# An antibody meets the strands of PRELID2

PRELID2 is the human PRELI domain-containing protein 2. The site explored here lies mostly on its beta strands, where arginines, a lysine and several acidic residues sit among a few hydrophobic side chains.

Target sequence: MGVSVDVHQVYKYPFEQVVASFLRKYPNPMDKNVISVKIMEEKRDESTGVIYRKRIAICQNVVPEILRKSLSTLVILCWKKVSILKVPNIQLEEESWLNPRERNMAIRSHCLTWTQYASMKEESVFRESMENPNWTEFIQRGRISITGVGFLNCVLETFASTFLRQGAQKGIRIMEMLLKEQCGAPLAE

Starting antibody variable domains: VH: QVQLQESGAGLVKPSETLSLTCGVAGGSFSGYYWSWIRQPPGKGLEWIGEIYHSGSTSYNPSLKSRVTISVDTSKSQFSLKLSSVTAADTAVYYCARDEWYYDLSGYFDYWGQGTLVTVSS VL: DIQMTQSPSILSASVGDRVTITCRASQSISSWLAWYQQKPGKAPTLVIYYASSLESGVPSRFSGTESGTEFTLTISSLQPDDFATYYCQQYDSYPWTFGQGTKLEIK

Modelled complex:
Amino acid sequence: MGVSVDVHQVYKYPFEQVVASFLRKYPNPMDKNVISVKIMEEKRDESTGVIYRKRIAICQNVVPEILRKSLSTLVILCWKKVSILKVPNIQLEEESWLNPRERNMAIRSHCLTWTQYASMKEESVFRESMENPNWTEFIQRGRISITGVGFLNCVLETFASTFLRQGAQKGIRIMEMLLKEQCGAPLAE
Amino acid sequence: QVQLQESGAGLVKPSETLSLTCGVAGGSFSGYYWSWIRQPPGKGLEWIGEIYHSGSTSYNPSLKSRVTISVDTSKSQFSLKLSSVTAADTAVYYCARDEWYYDLSGYFDYWGQGTLVTVSS
Amino acid sequence: DIQMTQSPSILSASVGDRVTITCRASQSISSWLAWYQQKPGKAPTLVIYYASSLESGVPSRFSGTESGTEFTLTISSLQPDDFATYYCQQYDSYPWTFGQGTKLEIK
């Protein structure tokens, strides 16, 4: 079992502008939880023009503070017993495939932290909109599955899905701000 | 063009382990999820589980205690083991590629031909 | 687990007919739905993904629509090659689940 969060957004900007803004999304002063992002691998396929990139992001682990602030006495006792949640940082792996010729970009990310107890995965695609070639469709699905903490599994999954949904909304807002800043008003029809 | 081919024994005795291998040819192995799906006689399709080239897996909870999926990326192969089989595990077993580069994952654009595995005394 | 219920179980039709096959999810699955065609003795083949997007090489007479938790596969003018069993499949939540199938037969 697990929880998922879906995003479907149309940016009224051409693919190239949306991708350029996405690639500048981090580091971003609006998201202070991202400590560092390091490119681990980059390859260009000369026959197709596809650019593959793997990045590792290190993020501040805010779970302990959020749990502490929202907790009853019983939940605080459980928090003290689950030492794996207390790691200082979370590592995320991101893979991307940018295809300039087909005007699409696929992105897959997952959490490298807590893999014995949780699976946190996210997939995204940017592609030219079928309705208007000057617009870009963004589709994203995030999934979180937590096991191994007994009766807290559902509570932690619900909390994580709320956090994931809020993160997706923040990401959309950042993208809209970057696009407006770099490219001006959205293209109408 | 991607081609998937299942191989393994077609007859398995009750309580033993069903073992299948899927070979992948004609395309990239990396970057995709790879799934096992089965179809019991006269019934619909059941997703068994998936594996990524890193070795990360997800399993159908109904089978999780008995299933192991593994990968050998150097051979472009992935495998299914299903332990403690009964007659209820008799089915056609398919391997399939989970397409995702144009859209999100979870659906299967290439399937193997399927192999019938019969569990009988 | 999300149950996928197809109707009808068997559909008889003639070449040239417009046919509609329905799939209902037991809960919201957004647009994460695929349709497959399976001929006897063969593996399924993908027809539609994301509820309404045609797979490459699939004839334009195939279409998919959605309304709430109800999904519809439509074939606008049946061809001889279209007689097969059709399955829907959700990919919103693990485990991935399939409908029980709709057999489309020649009348």

All structures and changes in binding described here came from computation, with nothing measured at the bench. Antibody residues are marked heavy or light, and unmarked residues belong to the target. Numbering runs sequentially along each chain.

## The loops around R108, I139 and R143

The first variant combined heavy S54R, light Y50D and light W96L. Heavy S54 had no lasting contact, light Y50 hydrogen-bonded to H8 and rested on I139, and light W96 lay against R143. The predicted effect was to reduce binding relative to the start. No reliable pose emerged to explain why.

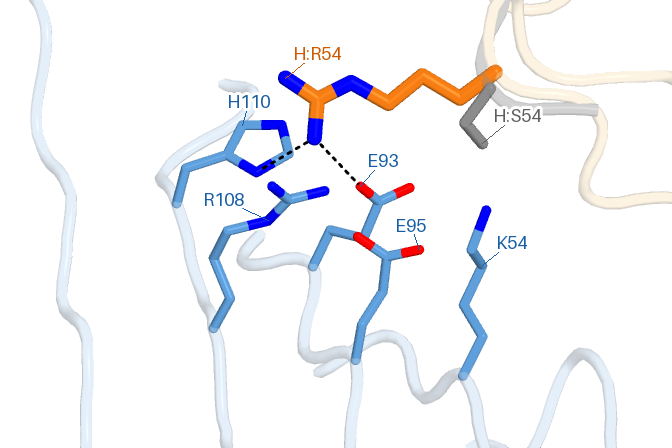
Heavy S54R near target E93, E95 and R108, with the old binder laid onto the new pose (old side chain gray, new orange, target residues blue). Throughout, dashed lines are the polar contacts of just the one model drawn; the text counts only contacts that most of the models share.

The next variant joined the same light edits to heavy S30R, at another serine without a regular partner. This may have made the antibody a less potent binder, though the prediction was tentative and the pose uncertain. The starting design stayed.

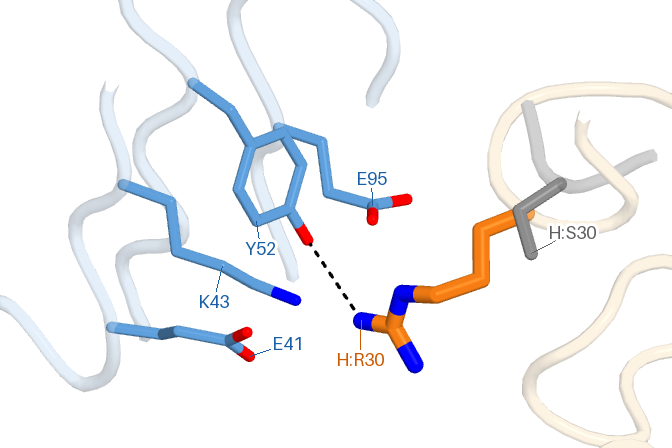
Heavy S30R with target E41, K43, Y52 and E95.

Heavy W100K, heavy S105Q and light W96E came next. Heavy W100 had covered W97 and A106 through R108, heavy S105 had hydrogen-bonded to E123 and R141, and light W96 had leaned on R143. Predicted affinity decreased. Trading two large rings for charges plausibly cost packing, but there was no trustworthy structure to check.

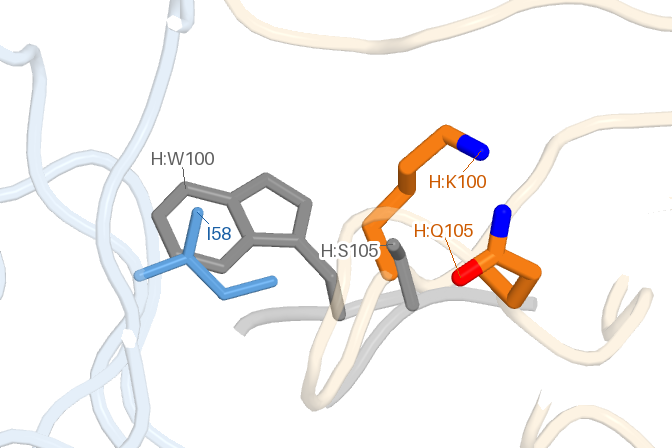
Heavy W100K and S105Q with target I58, the old binder laid onto the new pose.

## Heavy CDR2 and the light-chain aromatics

Heavy S56D, at a serine with no stable contact, was tried with light Y50D and W96L, which again replaced the rings beside H8, I139 and R143. Together they reduced computed binding and left the pose unresolved.

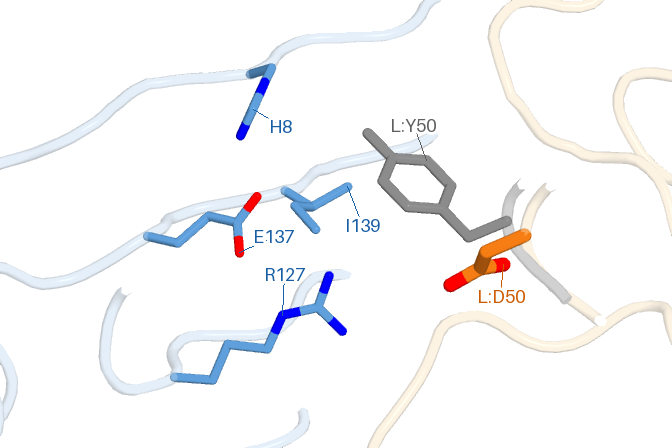
Light Y50D with target H8, R127, E137 and I139.

Light Y50D and W96L were then tried by themselves. They were predicted to leave the antibody about as potent as the start, which remained the best design so far. Light D50 found no steady partner, and light L96 only grazed R143. Heavy CDR3 lost some contacts, perhaps offset by new heavy-chain ones with H110, S119 and K121. Since the pair was neutral, the earlier setbacks that included it probably traced to heavy S54R, heavy S56D and, less surely, heavy S30R.

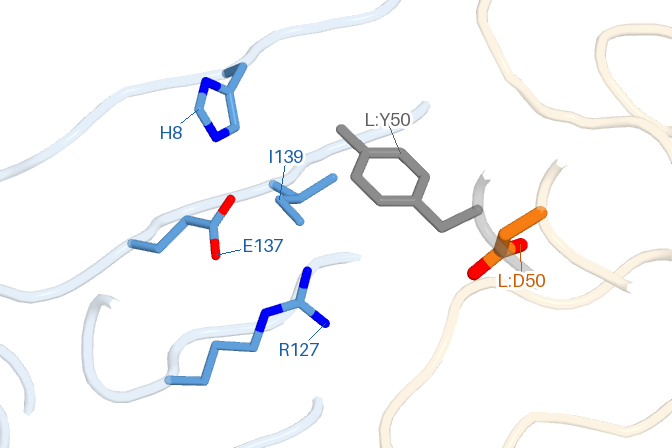
Light Y50D beside target H8, R127, E137 and I139.

Another variant added heavy S56Y to the light pair, again replacing that unengaged serine. Predicted affinity increased greatly, and all three edits were carried forward. Heavy Y56 nestled against H110, T115 and S119 and hydrogen-bonded to the backbones of C111 and M120. Because the light pair alone had been neutral, the tyrosine earned the credit. Its ring likely filled space that neither serine nor aspartate could reach.

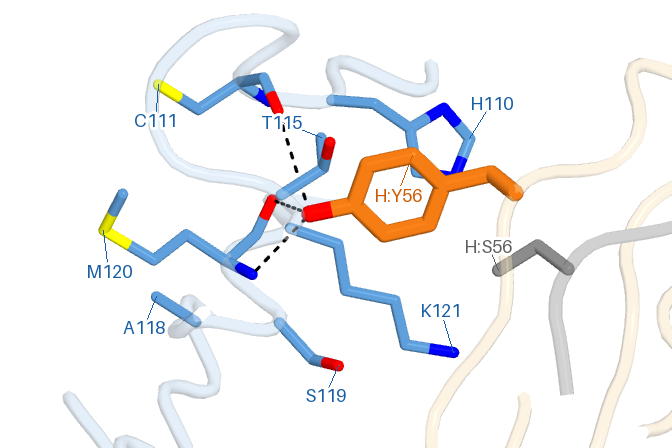
Heavy S56Y among target H110, C111, T115, S119 and M120.

## The light loops near the target's N-terminus

Heavy Y56S took the ring away from H110 and S119, while light S30R replaced a serine that brushed D6. The effect was a sharp reduction in modelled binding against the best design so far. Losing the tyrosine seemed the likely cause, although without a dependable pose the arginine's share was unknown.

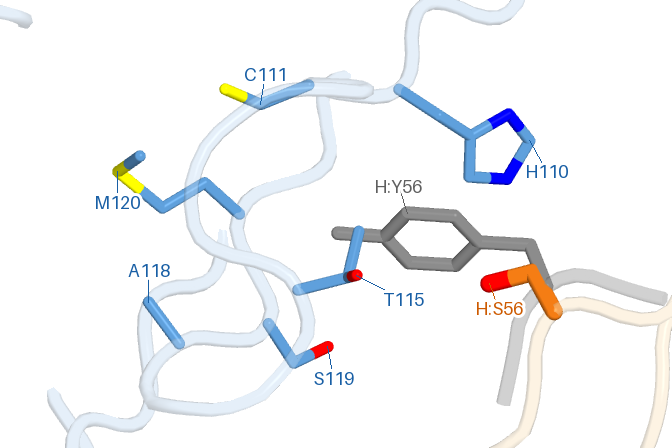
Heavy Y56S with target H110, T115, S119 and M120.

Heavy Y56S was also combined with light S93D and L96Y. Light S93 had rested on V3, and light L96 had skimmed R143. This set was predicted to make the antibody far less potent, and its placement was unclear. The missing heavy tyrosine obscured whatever the light edits did.

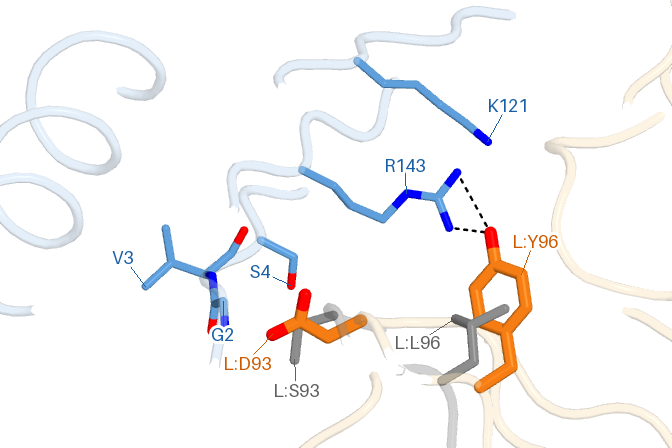
Light S93D and L96Y with target G2, V3, S4, K121 and R143.

Light D92H and Y94T followed. Light D92 had hydrogen-bonded to S4 while sitting near the like-charged D6. Light Y94 had hydrogen-bonded to G2 and K121 and lain against R143 and S145. Computed affinity fell steeply, with no convincing pose. Any relief of charge repulsion was presumably outweighed by disturbing this network.

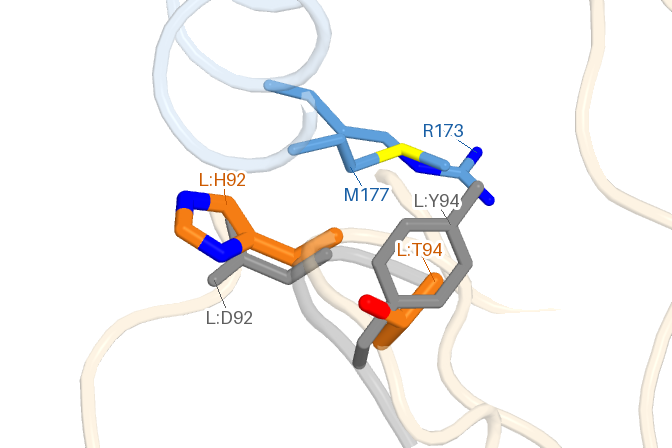
Light D92H and Y94T with target R173 and M177, the old binder laid onto the new pose.

## Heavy CDR3 and the strands around E123

The next variant carried heavy Y56S, S105D and G106A. Besides the ring beside H110, it replaced heavy S105, which hydrogen-bonded to K121, E123, R141 and R143, and heavy G106, which lightly touched both arginines. The edits strongly reduced predicted binding, and no pose was reliable. An aspartate might be repelled by E123, but the lost tyrosine could have been enough.

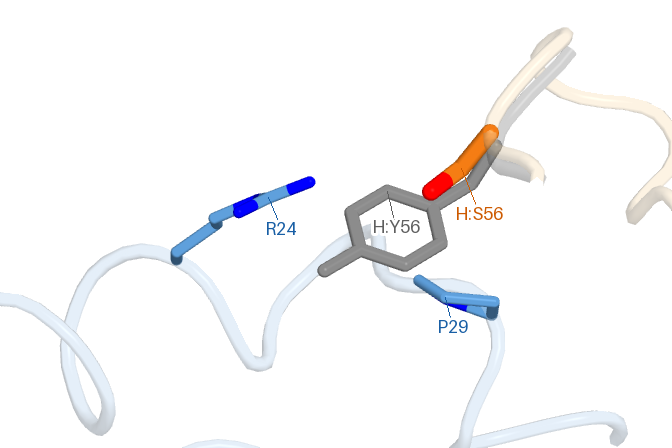
Heavy Y56S with target R24 and P29, the old binder laid onto the new pose.

Heavy L104F was paired with heavy Y110I. The leucine had sat against E123, S124, I139 and R141, whereas the tyrosine had no persistent contact. The pair was predicted to make the antibody more potent, and both edits were kept. Heavy F104 retained those neighbors and added V125, while heavy I110 stayed unengaged and a few contacts elsewhere lapsed. The broader ring probably covered the hydrophobic V125 and I139 patch better, though neither edit was tested alone.

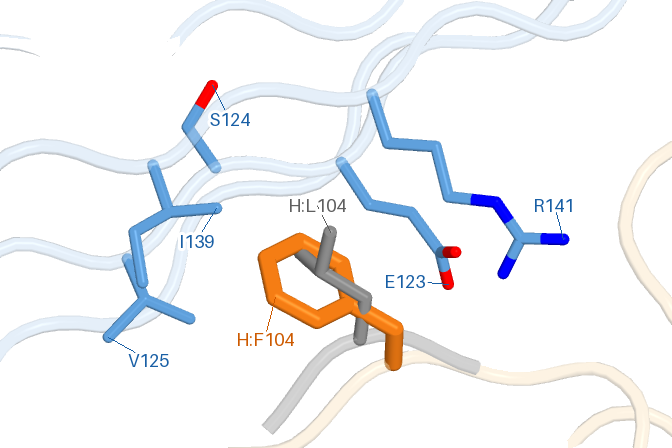
Heavy L104F with target E123, S124, V125, I139 and R141.

## The surfaces beside R108 and S119

Heavy G31D, H53K, S58D and G106D arrived together. Heavy G31 had hydrogen-bonded through its backbone to R108, and heavy S58 had bonded to S119. Heavy H53 and heavy G106 had just reached E95 and R143, respectively. Predicted affinity decreased sharply. With four new charges and an unsettled pose, the cause was unclear.

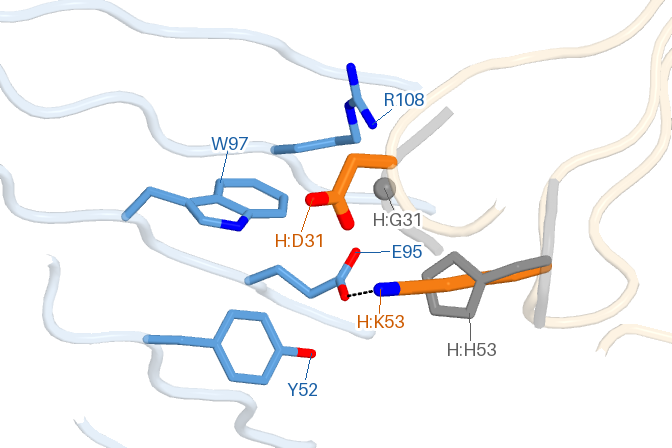
Heavy G31D and H53K with target Y52, E95, W97 and R108.

Light S30H and L96W enlarged residues in faint contact with D6 and R143, respectively. The result was a large reduction in computed binding, without a credible pose. The contacts did not explain it, since the starting design had accommodated light W96.

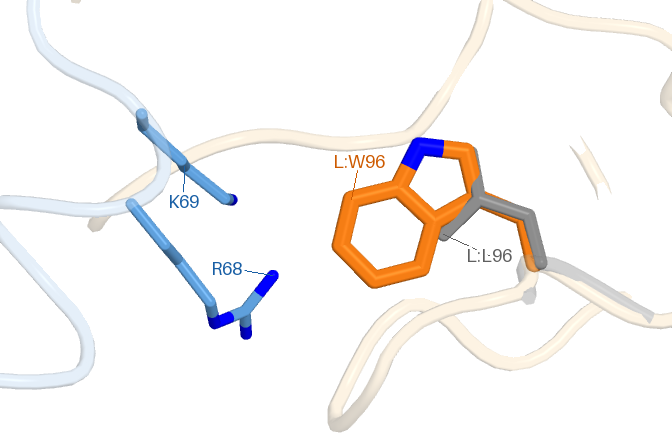
Light L96W with target R68 and K69, the old binder laid onto the new pose.

Heavy G31D and S58D, at the partners of R108 and S119, were next combined with light D50K, at an aspartate lacking steady contact. These edits were predicted to make the antibody more potent, and all were carried forward. Heavy D31 kept the backbone bond to R108, where a negative charge may be welcome. Heavy D58 lay against S119 and hydrogen-bonded to S145. Light K50 sat near the positive R127, which offered no obvious benefit. No single edit could be credited, but suspicion for the four-edit setback shifted toward heavy H53K or G106D.

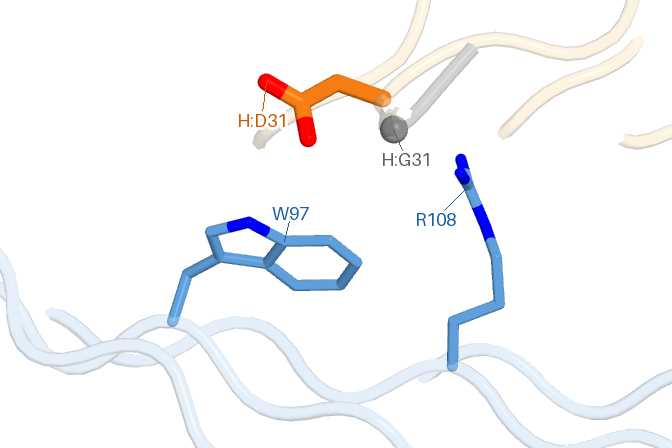
Heavy G31D with target W97 and R108.

Heavy Y33Q replaced a tyrosine that spanned R108, H110 and K121 and hydrogen-bonded to H110. Predicted affinity decreased, and the edit was dropped. The glutamine hydrogen-bonded to R108, but heavy D31 lost its own bond there and heavy Y52 lost contact with E95. The ring probably both covered the target and steadied its neighbors.

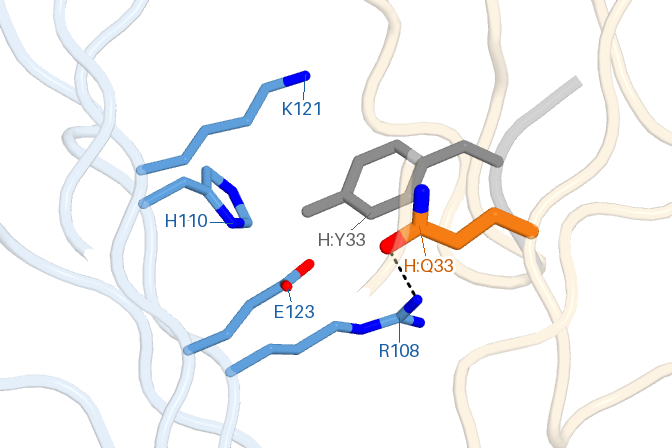
Heavy Y33Q with target R108, H110, K121 and E123.

## The whole interface

The best design overall carried heavy G31D, S56Y, S58D, L104F and Y110I, with light Y50K and W96L. Its interface was confidently modelled, and it was predicted to bind far better than the start.

Final sequence: VH: QVQLQESGAGLVKPSETLSLTCGVAGGSFSDYYWSWIRQPPGKGLEWIGEIYHSGYTDYNPSLKSRVTISVDTSKSQFSLKLSSVTAADTAVYYCARDEWYYDFSGYFDIWGQGTLVTVSS VL: DIQMTQSPSILSASVGDRVTITCRASQSISSWLAWYQQKPGKAPTLVIYKASSLESGVPSRFSGTESGTEFTLTISSLQPDDFATYYCQQYDSYPLTFGQGTKLEIK

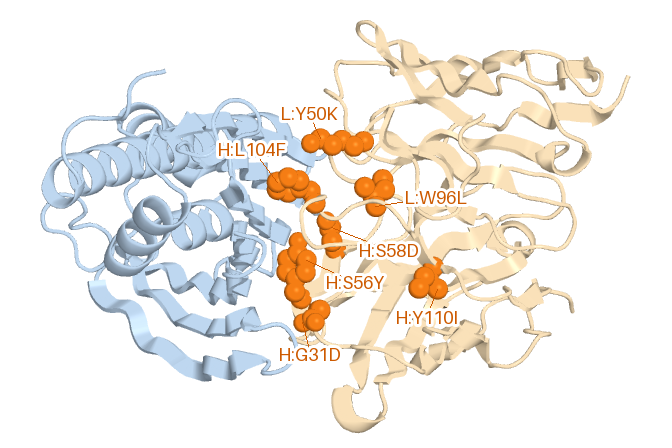
The final complex, with the target pale blue, the antibody pale orange and side chains that differ from the start as orange spheres.

The predictions favored aromatic rings laid across this target's strands. The clearest cases were tyrosines at heavy 56, beside H110 and S119, and heavy 33, over R108, H110 and K121. Phenylalanine at heavy 104 and aspartates at heavy 31 and 58 were favored too, though only tested alongside other edits. The modelled interface also rested on heavy Y52, heavy W100, light W32 and light Y94, with polar links from heavy S105 and light D92. Light 50 and 96 could give up their rings together at little predicted cost.

The predictions argued against arginine at heavy 54, serine or aspartate at heavy 56 and glutamine at heavy 33, and less directly against enlarging heavy G106 or light S30. On this highly charged surface, they favored keeping the central rings and their hydrogen-bond network, with charge added only selectively.